The surface this nanobody covers is a patch of strands and an adjoining loop on a DUF3016 domain-containing protein from Colwelliaceae, where charged and polar side chains mix with a few hydrophobic ones. All structures and binding outcomes here are computed, and none has been checked by experiment.

Target sequence: MMKKFIGCLLGFAALMTQVSALQAAEVEVKWTNPDKYTDIDAGEEHRKHFKARVFKSFEEHFVKMAALLPAQHKLVLDITDVDLAGDVNFGGTRRIRIVKELFFPRLEFNYQLLNADNSVVKSAEVALKDMSFLMHSGLKYRSKSFGYEKEMFDKWFYNTFANELVK

Starting nanobody: EVQLVESGGGLVQAGGSLRLSCAASGSTDRRWQQRWYRQAPGKQRELVASITLFGSTSYVDSVKGRFTISRDNAENTLYLQMNSLKPEDTAVYYCWDQVGVSVSNSYWGQGTQVTVSS

Numbering runs sequentially along each chain, not by an antibody scheme. In the starting model, Trp32 of the binder's CDR1 lies across the target's Val76, Asp78, Asn110, Tyr111 and Gln112. CDR1 and CDR2 both meet the loop at target Asn118, while CDR3 reaches the strand around target Ser123. Each trial makes replacements in the working design, meaning the best binder so far, and is compared with it.

Trial 1. Under Gln33→Phe, Ser58→Met and Val103→Ser, predicted binding to the target is worse. The binder's Gln33 hydrogen-bonds to the backbone of target Asn118, which a phenyl ring cannot do. Ser58 and Val103 rest against target Asp117 and Val120, respectively. The variant has no reliable pose, so its new contacts are unknown.

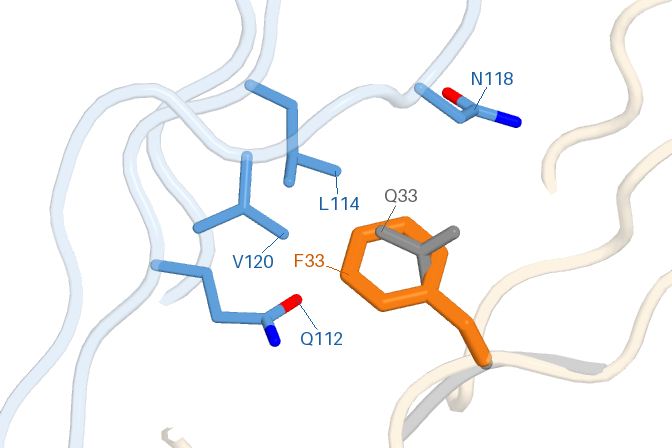
Gln33→Phe overlaid on the earlier pose, with the old side chain gray, the new one orange, and target Gln112, Leu114, Asn118 and Val120 blue. Only one of the repeated predictions is pictured each time, with dashes for its possible hydrogen bonds; the discussion ignores those that don't recur across predictions.

Trial 2. Versus the working design, Arg35→Ala, Phe54→Leu and Ser58→Asp are predicted to bind worse. Alanine cannot supply Arg35's hydrogen bond to the target's Asn118 backbone, and Asp58 would put an acid beside target Asp117. Leucine trims a CDR2 side chain that touches target Met2, Glu28, Val29, Lys30 and Val76. With no settled pose, these effects cannot be separated.

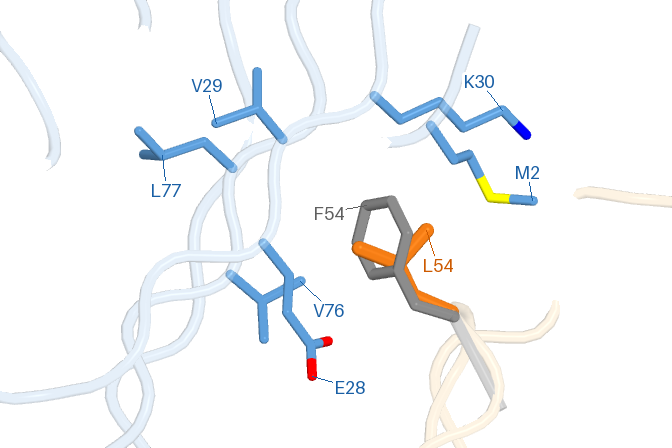
Phe54→Leu overlaid on the earlier pose, near target Glu28, Lys30 and Val76.

Trial 3. Gln33→Leu, Ser104→Glu and Ser106→Asp are expected to weaken the complex with the target. Neither CDR3 serine has a lasting target contact, so Gln33's bond to target Asn118 is the evident thing to lose. That is an inference, since the variant is not placed with confidence and the added charges could also matter.

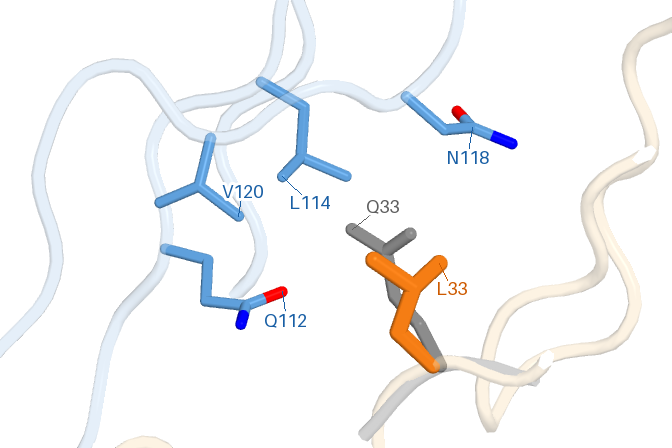
Gln33→Leu overlaid on the earlier pose, near target Leu114, Asn118 and Val120.

Trial 4. Swap in Ser56→Asn and Val101→Ile, and the nanobody ends up a weaker binder in the prediction. Ser56 hydrogen-bonds to target Lys4 and Lys74, and a longer amide may not reproduce that geometry. Val101 sits against target Asn110, Ala124 and Glu125, with backbone bonds to target Gln112 and Ser123. No dependable pose shows how either new side chain fits.

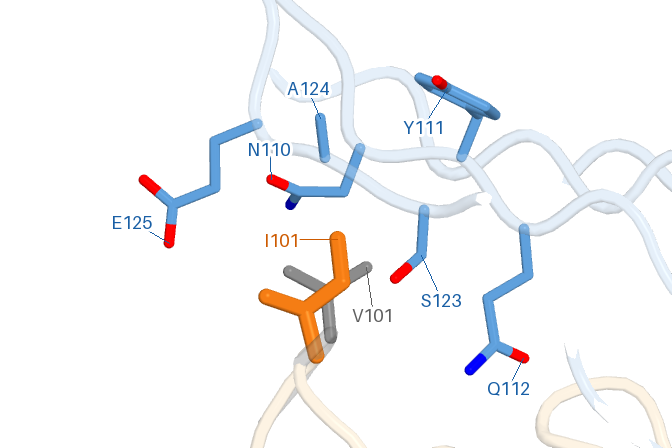
Val101→Ile beside target Asn110, Gln112, Ser123 and Glu125.

Trial 5. Under Thr52→Ser, Phe54→Ser and Val99→Pro, modelled binding is worse, and the pose is uncertain. Thr52 loses a methyl group where it leans on target Asn118, and position 54 loses its ring. Val99 has no steady hold on the target, but proline there could reshape CDR3.

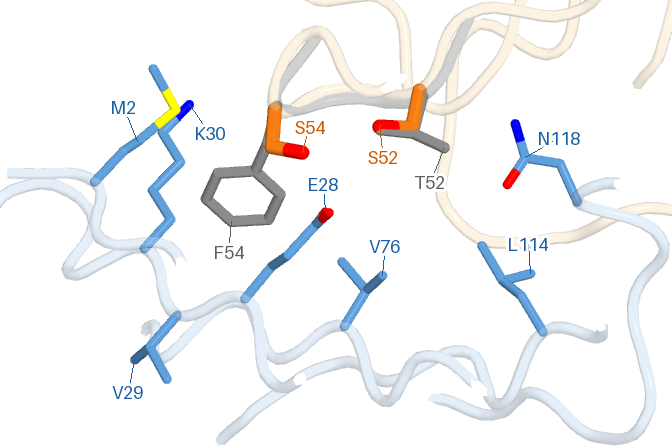
Phe54→Ser and Thr52→Ser overlaid on the earlier pose, near target Glu28, Lys30 and Asn118.

Trial 6. Versus the working design, Ser50→Val and Phe54→Tyr are computed to bind worse. Valine lacks the hydroxyl with which Ser50 bonds to target Asn118, while tyrosine keeps the ring at 54 and adds a polar tip. The lost bond is a plausible cause, though no clear pose confirms it.

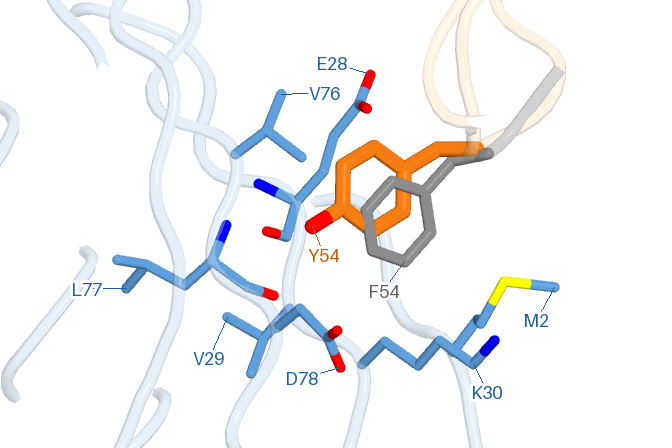
Phe54→Tyr overlaid on the earlier pose, near target Glu28, Lys30 and Val76.

Trial 7. Gln33→Arg, Leu53→Met and Phe54→Asn are expected to weaken the complex. Arginine can donate hydrogen bonds, but may be too long to meet the target's Asn118 backbone as glutamine does. Leu53 only grazes target Met2, and Asn54 puts an amide in place of a ring. The model finds no convincing arrangement.

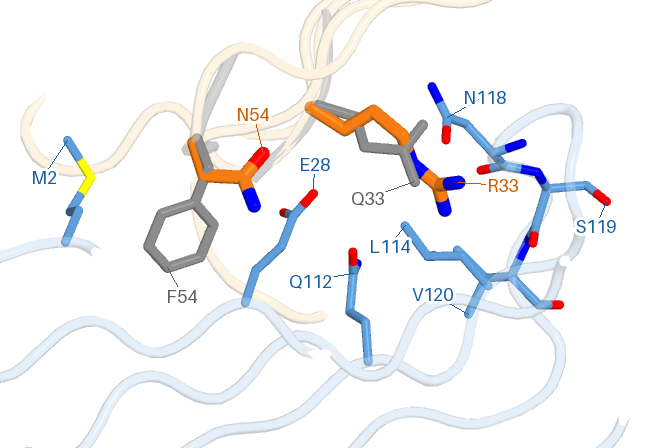
Phe54→Asn and Gln33→Arg overlaid on the earlier pose, near target Glu28, Leu114 and Asn118.

Trial 8. Swap in Gln33→Thr, Arg35→Tyr and Val101→Leu, and predicted binding ends up weaker. Both CDR1 side chains that bond to the backbone of target Asn118 change at once, which probably loosens the grip on that loop. Leu101 also alters the shape presented to the target's strands, and no trustworthy pose emerges.

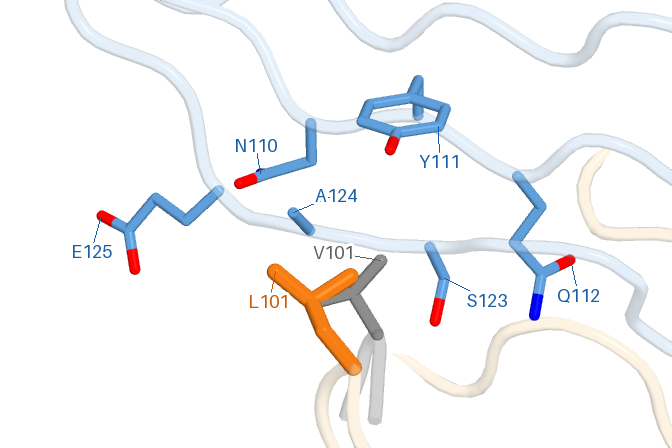
Val101→Leu beside target Asn110, Gln112, Ser123 and Glu125.

Trial 9. Under Gln33→Phe, Phe54→Gly and Ser58→Asn, computed binding is worse. Phe33 again forfeits a hydrogen bond to target Asn118, glycine removes the side chain at 54, and Asn58 adds bulk beside target Asp117. The placement is unresolved, so the result says little about any one of them.

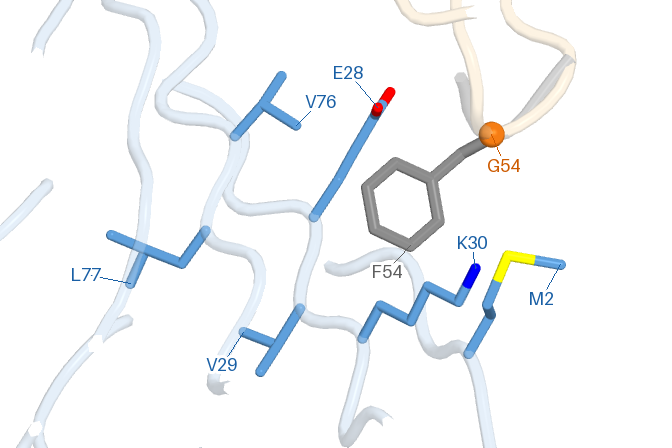
Phe54→Gly overlaid on the earlier pose, near target Glu28, Val29 and Lys30.

Trial 10. Versus the working design, Arg30→His and Phe54→His are predicted to bind worse. The binder's Arg30 forms a salt bridge with target Asp78 but also lies near the like charge of target Lys30. Mostly neutral histidine would remove both attraction and repulsion, and it makes position 54 more polar. Without a firm pose, the cause stays open.

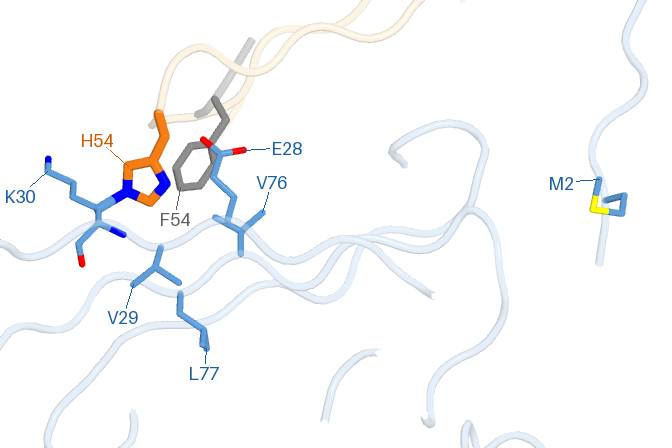
Phe54→His beside target Glu28, Lys30 and Val76.

Trial 11. Phe54→Leu, Thr57→Pro and Ser102→Val are expected to strengthen the complex greatly. Leu54 stays against target Glu28, Val29 and Lys30, giving up Met2 and Val76. Pro57 only brushes target Lys74 and Asn118, and Val102 target Ser123, just as their predecessors do. The binder's Val101 gains contact with target Tyr111, while its Val103 leaves target Val120.

These small shifts hardly explain so large a gain. Proline may stiffen CDR2 in a useful shape, but no replacement is isolated, and Leu54 also appears in the unsuccessful trial 2. All three enter the working design.

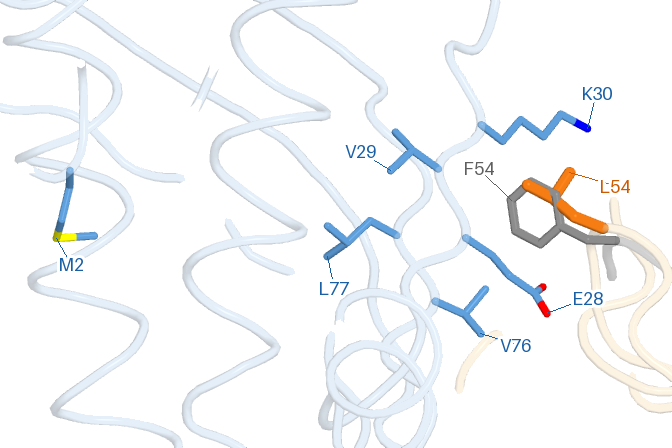
Phe54→Leu beside target Glu28, Val29, Lys30 and Val76.

Trial 12. Swap in Arg30→Tyr, Gln33→Asn and Ile51→Thr, and the modelled binder ends up far weaker, with no stable placement. Tyrosine cannot form a salt bridge with target Asp78. Asn33 keeps the amide but may be too short to reach the target's Asn118 backbone. Ile51 scarcely meets the target, so any effect there is probably indirect.

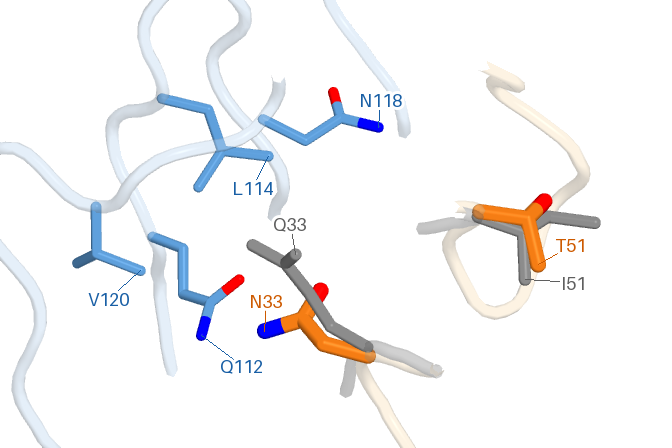
Gln33→Asn and Ile51→Thr overlaid on the earlier pose, near target Leu114, Asn118 and Val120.

Trial 13. Under Arg30→Met and Val102→Lys, predicted binding is better. Met30 lies against target Lys30 and Asp78, giving up the salt bridge but also the repulsion. A flexible, neutral chain may suit this mixed-charge spot, though Lys102, which makes no lasting contact, could contribute too. The binder's Ser56 now rests on target Lys74, while Leu54 leaves target Lys30 and Val101 loses its backbone bond to target Ser123. Both replacements are carried forward.

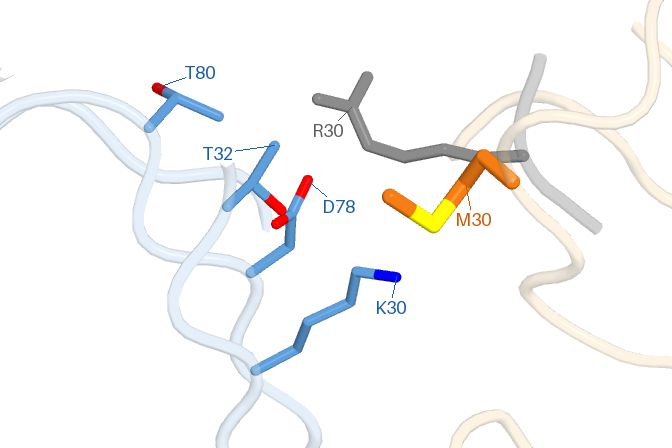
Arg30→Met beside target Lys30, Thr32, Asp78 and Thr80.

Trial 14. Versus the working design, Gln33→Leu and Leu54→Ile are predicted to bind far worse. Leu33 loses the bond to the target's Asn118 backbone and only skims target Leu114, Asn118 and Val120. Ile54 still touches target Glu28, but loses its backbone bond there and its contact with target Val29, perhaps because branching near the backbone constrains the loop.

The binder's Met30 and Thr52 also lose their packing on target Asp78 and Asn118, respectively. Bonds gained from Gln98 to target Gln112 and from Val101 to target Ser123 evidently do not compensate.

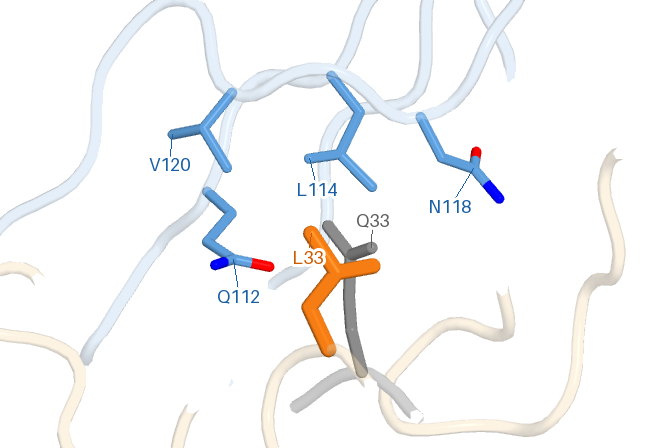
Gln33→Leu beside target Gln112, Leu114, Asn118 and Val120.

Trial 15. Trp32→Phe, Ser50→Trp and Leu54→Phe are expected to weaken the complex severely. Phenylalanine offers less surface than Trp32 spreads across the target's strands. Trp50 puts a bulky ring where a small hydroxyl bonds to target Asn118, and position 54 regains its ring. Any of these could explain the lack of a credible pose.

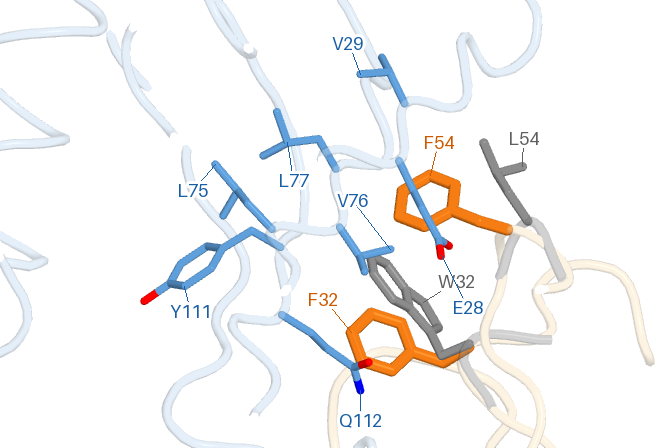
Trp32→Phe and Leu54→Phe overlaid on the earlier pose, near target Glu28, Val76, Tyr111 and Gln112.

Trial 16. Swap in Met30→Arg, Gln33→Leu and Leu54→Phe, and predicted binding ends up far weaker. Two starting residues return, with Arg30 presumably restoring the repulsion from target Lys30, while Leu33 again cannot bond to target Asn118. The pose is too uncertain to apportion the loss.

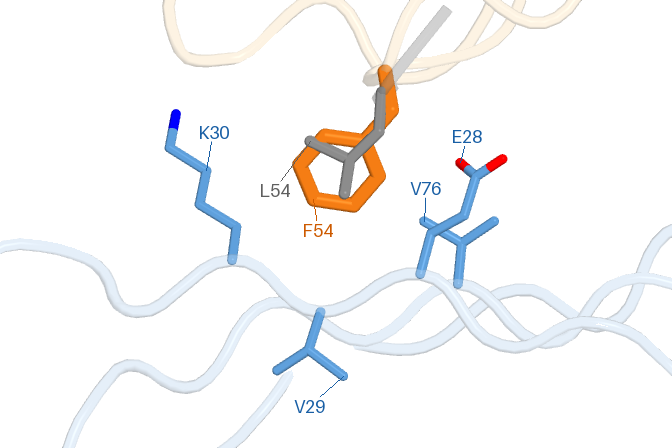
Leu54→Phe beside target Glu28, Val29, Lys30 and Val76.

Trial 17. Under Leu54→Gly, Val101→Ile and Ser104→Glu, modelled binding is better. Gly54 sheds the packing on target Glu28 and Val29 but keeps the backbone bond to Glu28, suggesting that the main chain is what counts here. Ile101 settles against target Gln112, Ser123 and Glu125, leaving Asn110 and Tyr111 and dropping the backbone bond to Gln112. The binder's Gln98 now bonds to that glutamine, and Glu104 has no steady contact.

All three are kept. Each also appears in an earlier losing combination, so their value seems to depend on the surrounding sequence.

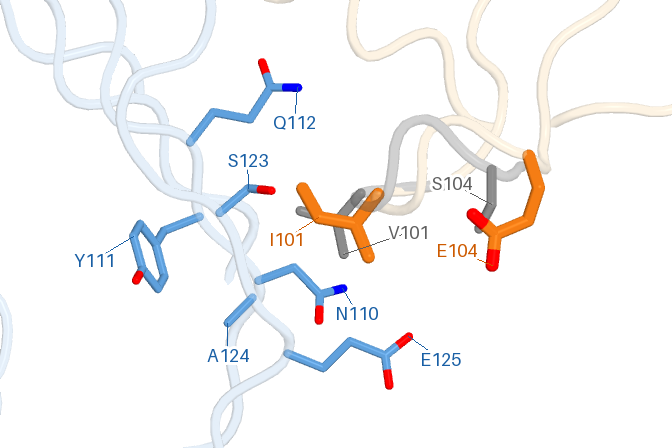
Val101→Ile and Ser104→Glu, with target Asn110, Gln112, Ser123 and Glu125.

The trial 17 design is the best overall, with a confidently modelled interface and far better predicted binding than the start. It carries Arg30→Met, Phe54→Gly, Thr57→Pro, Val101→Ile, Ser102→Lys and Ser104→Glu.

Final nanobody: EVQLVESGGGLVQAGGSLRLSCAASGSTDMRWQQRWYRQAPGKQRELVASITLGGSPSYVDSVKGRFTISRDNAENTLYLQMNSLKPEDTAVYYCWDQVGIKVENSYWGQGTQVTVSS

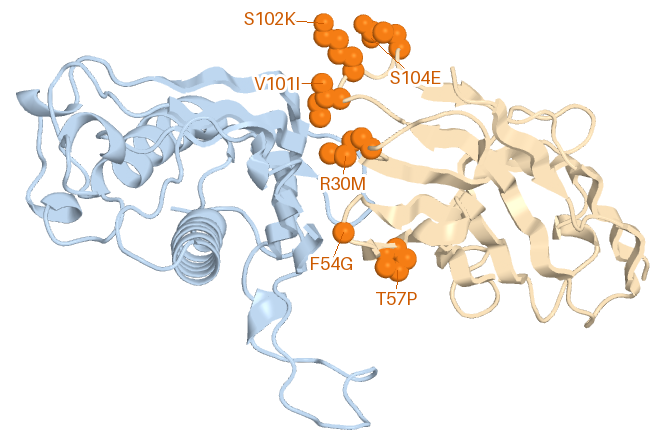
The whole final complex, with the target pale blue, the binder pale orange and side chains that differ from the start as orange spheres.

The predictions favor a binder that holds the target's Asp117–Asn118 loop with polar groups: Gln33, Ser50, Ser56 and Ser58 all hydrogen-bond to it. On the target's strands, they favor broad aromatic cover from Trp32, a flexible neutral Met30 over target Lys30 and Asp78, and aliphatic packing from Leu53 and Ile101. Target Glu26, Glu28 and Gln112 take hydrogen bonds from the binder's Ser56, Thr52 and Gln98, respectively. Position 54 needs no side chain in the final setting, where its backbone bonds to target Glu28, and Pro57 is worth keeping although its role is unproven.

The clearest thing to avoid is replacing Gln33, since every variant that does so is predicted to bind worse. Losing the Ser50 hydroxyl, shrinking Trp32 and returning a ring to position 54 also look unfavorable. Because every trial combines replacements, each of these preferences remains an inference.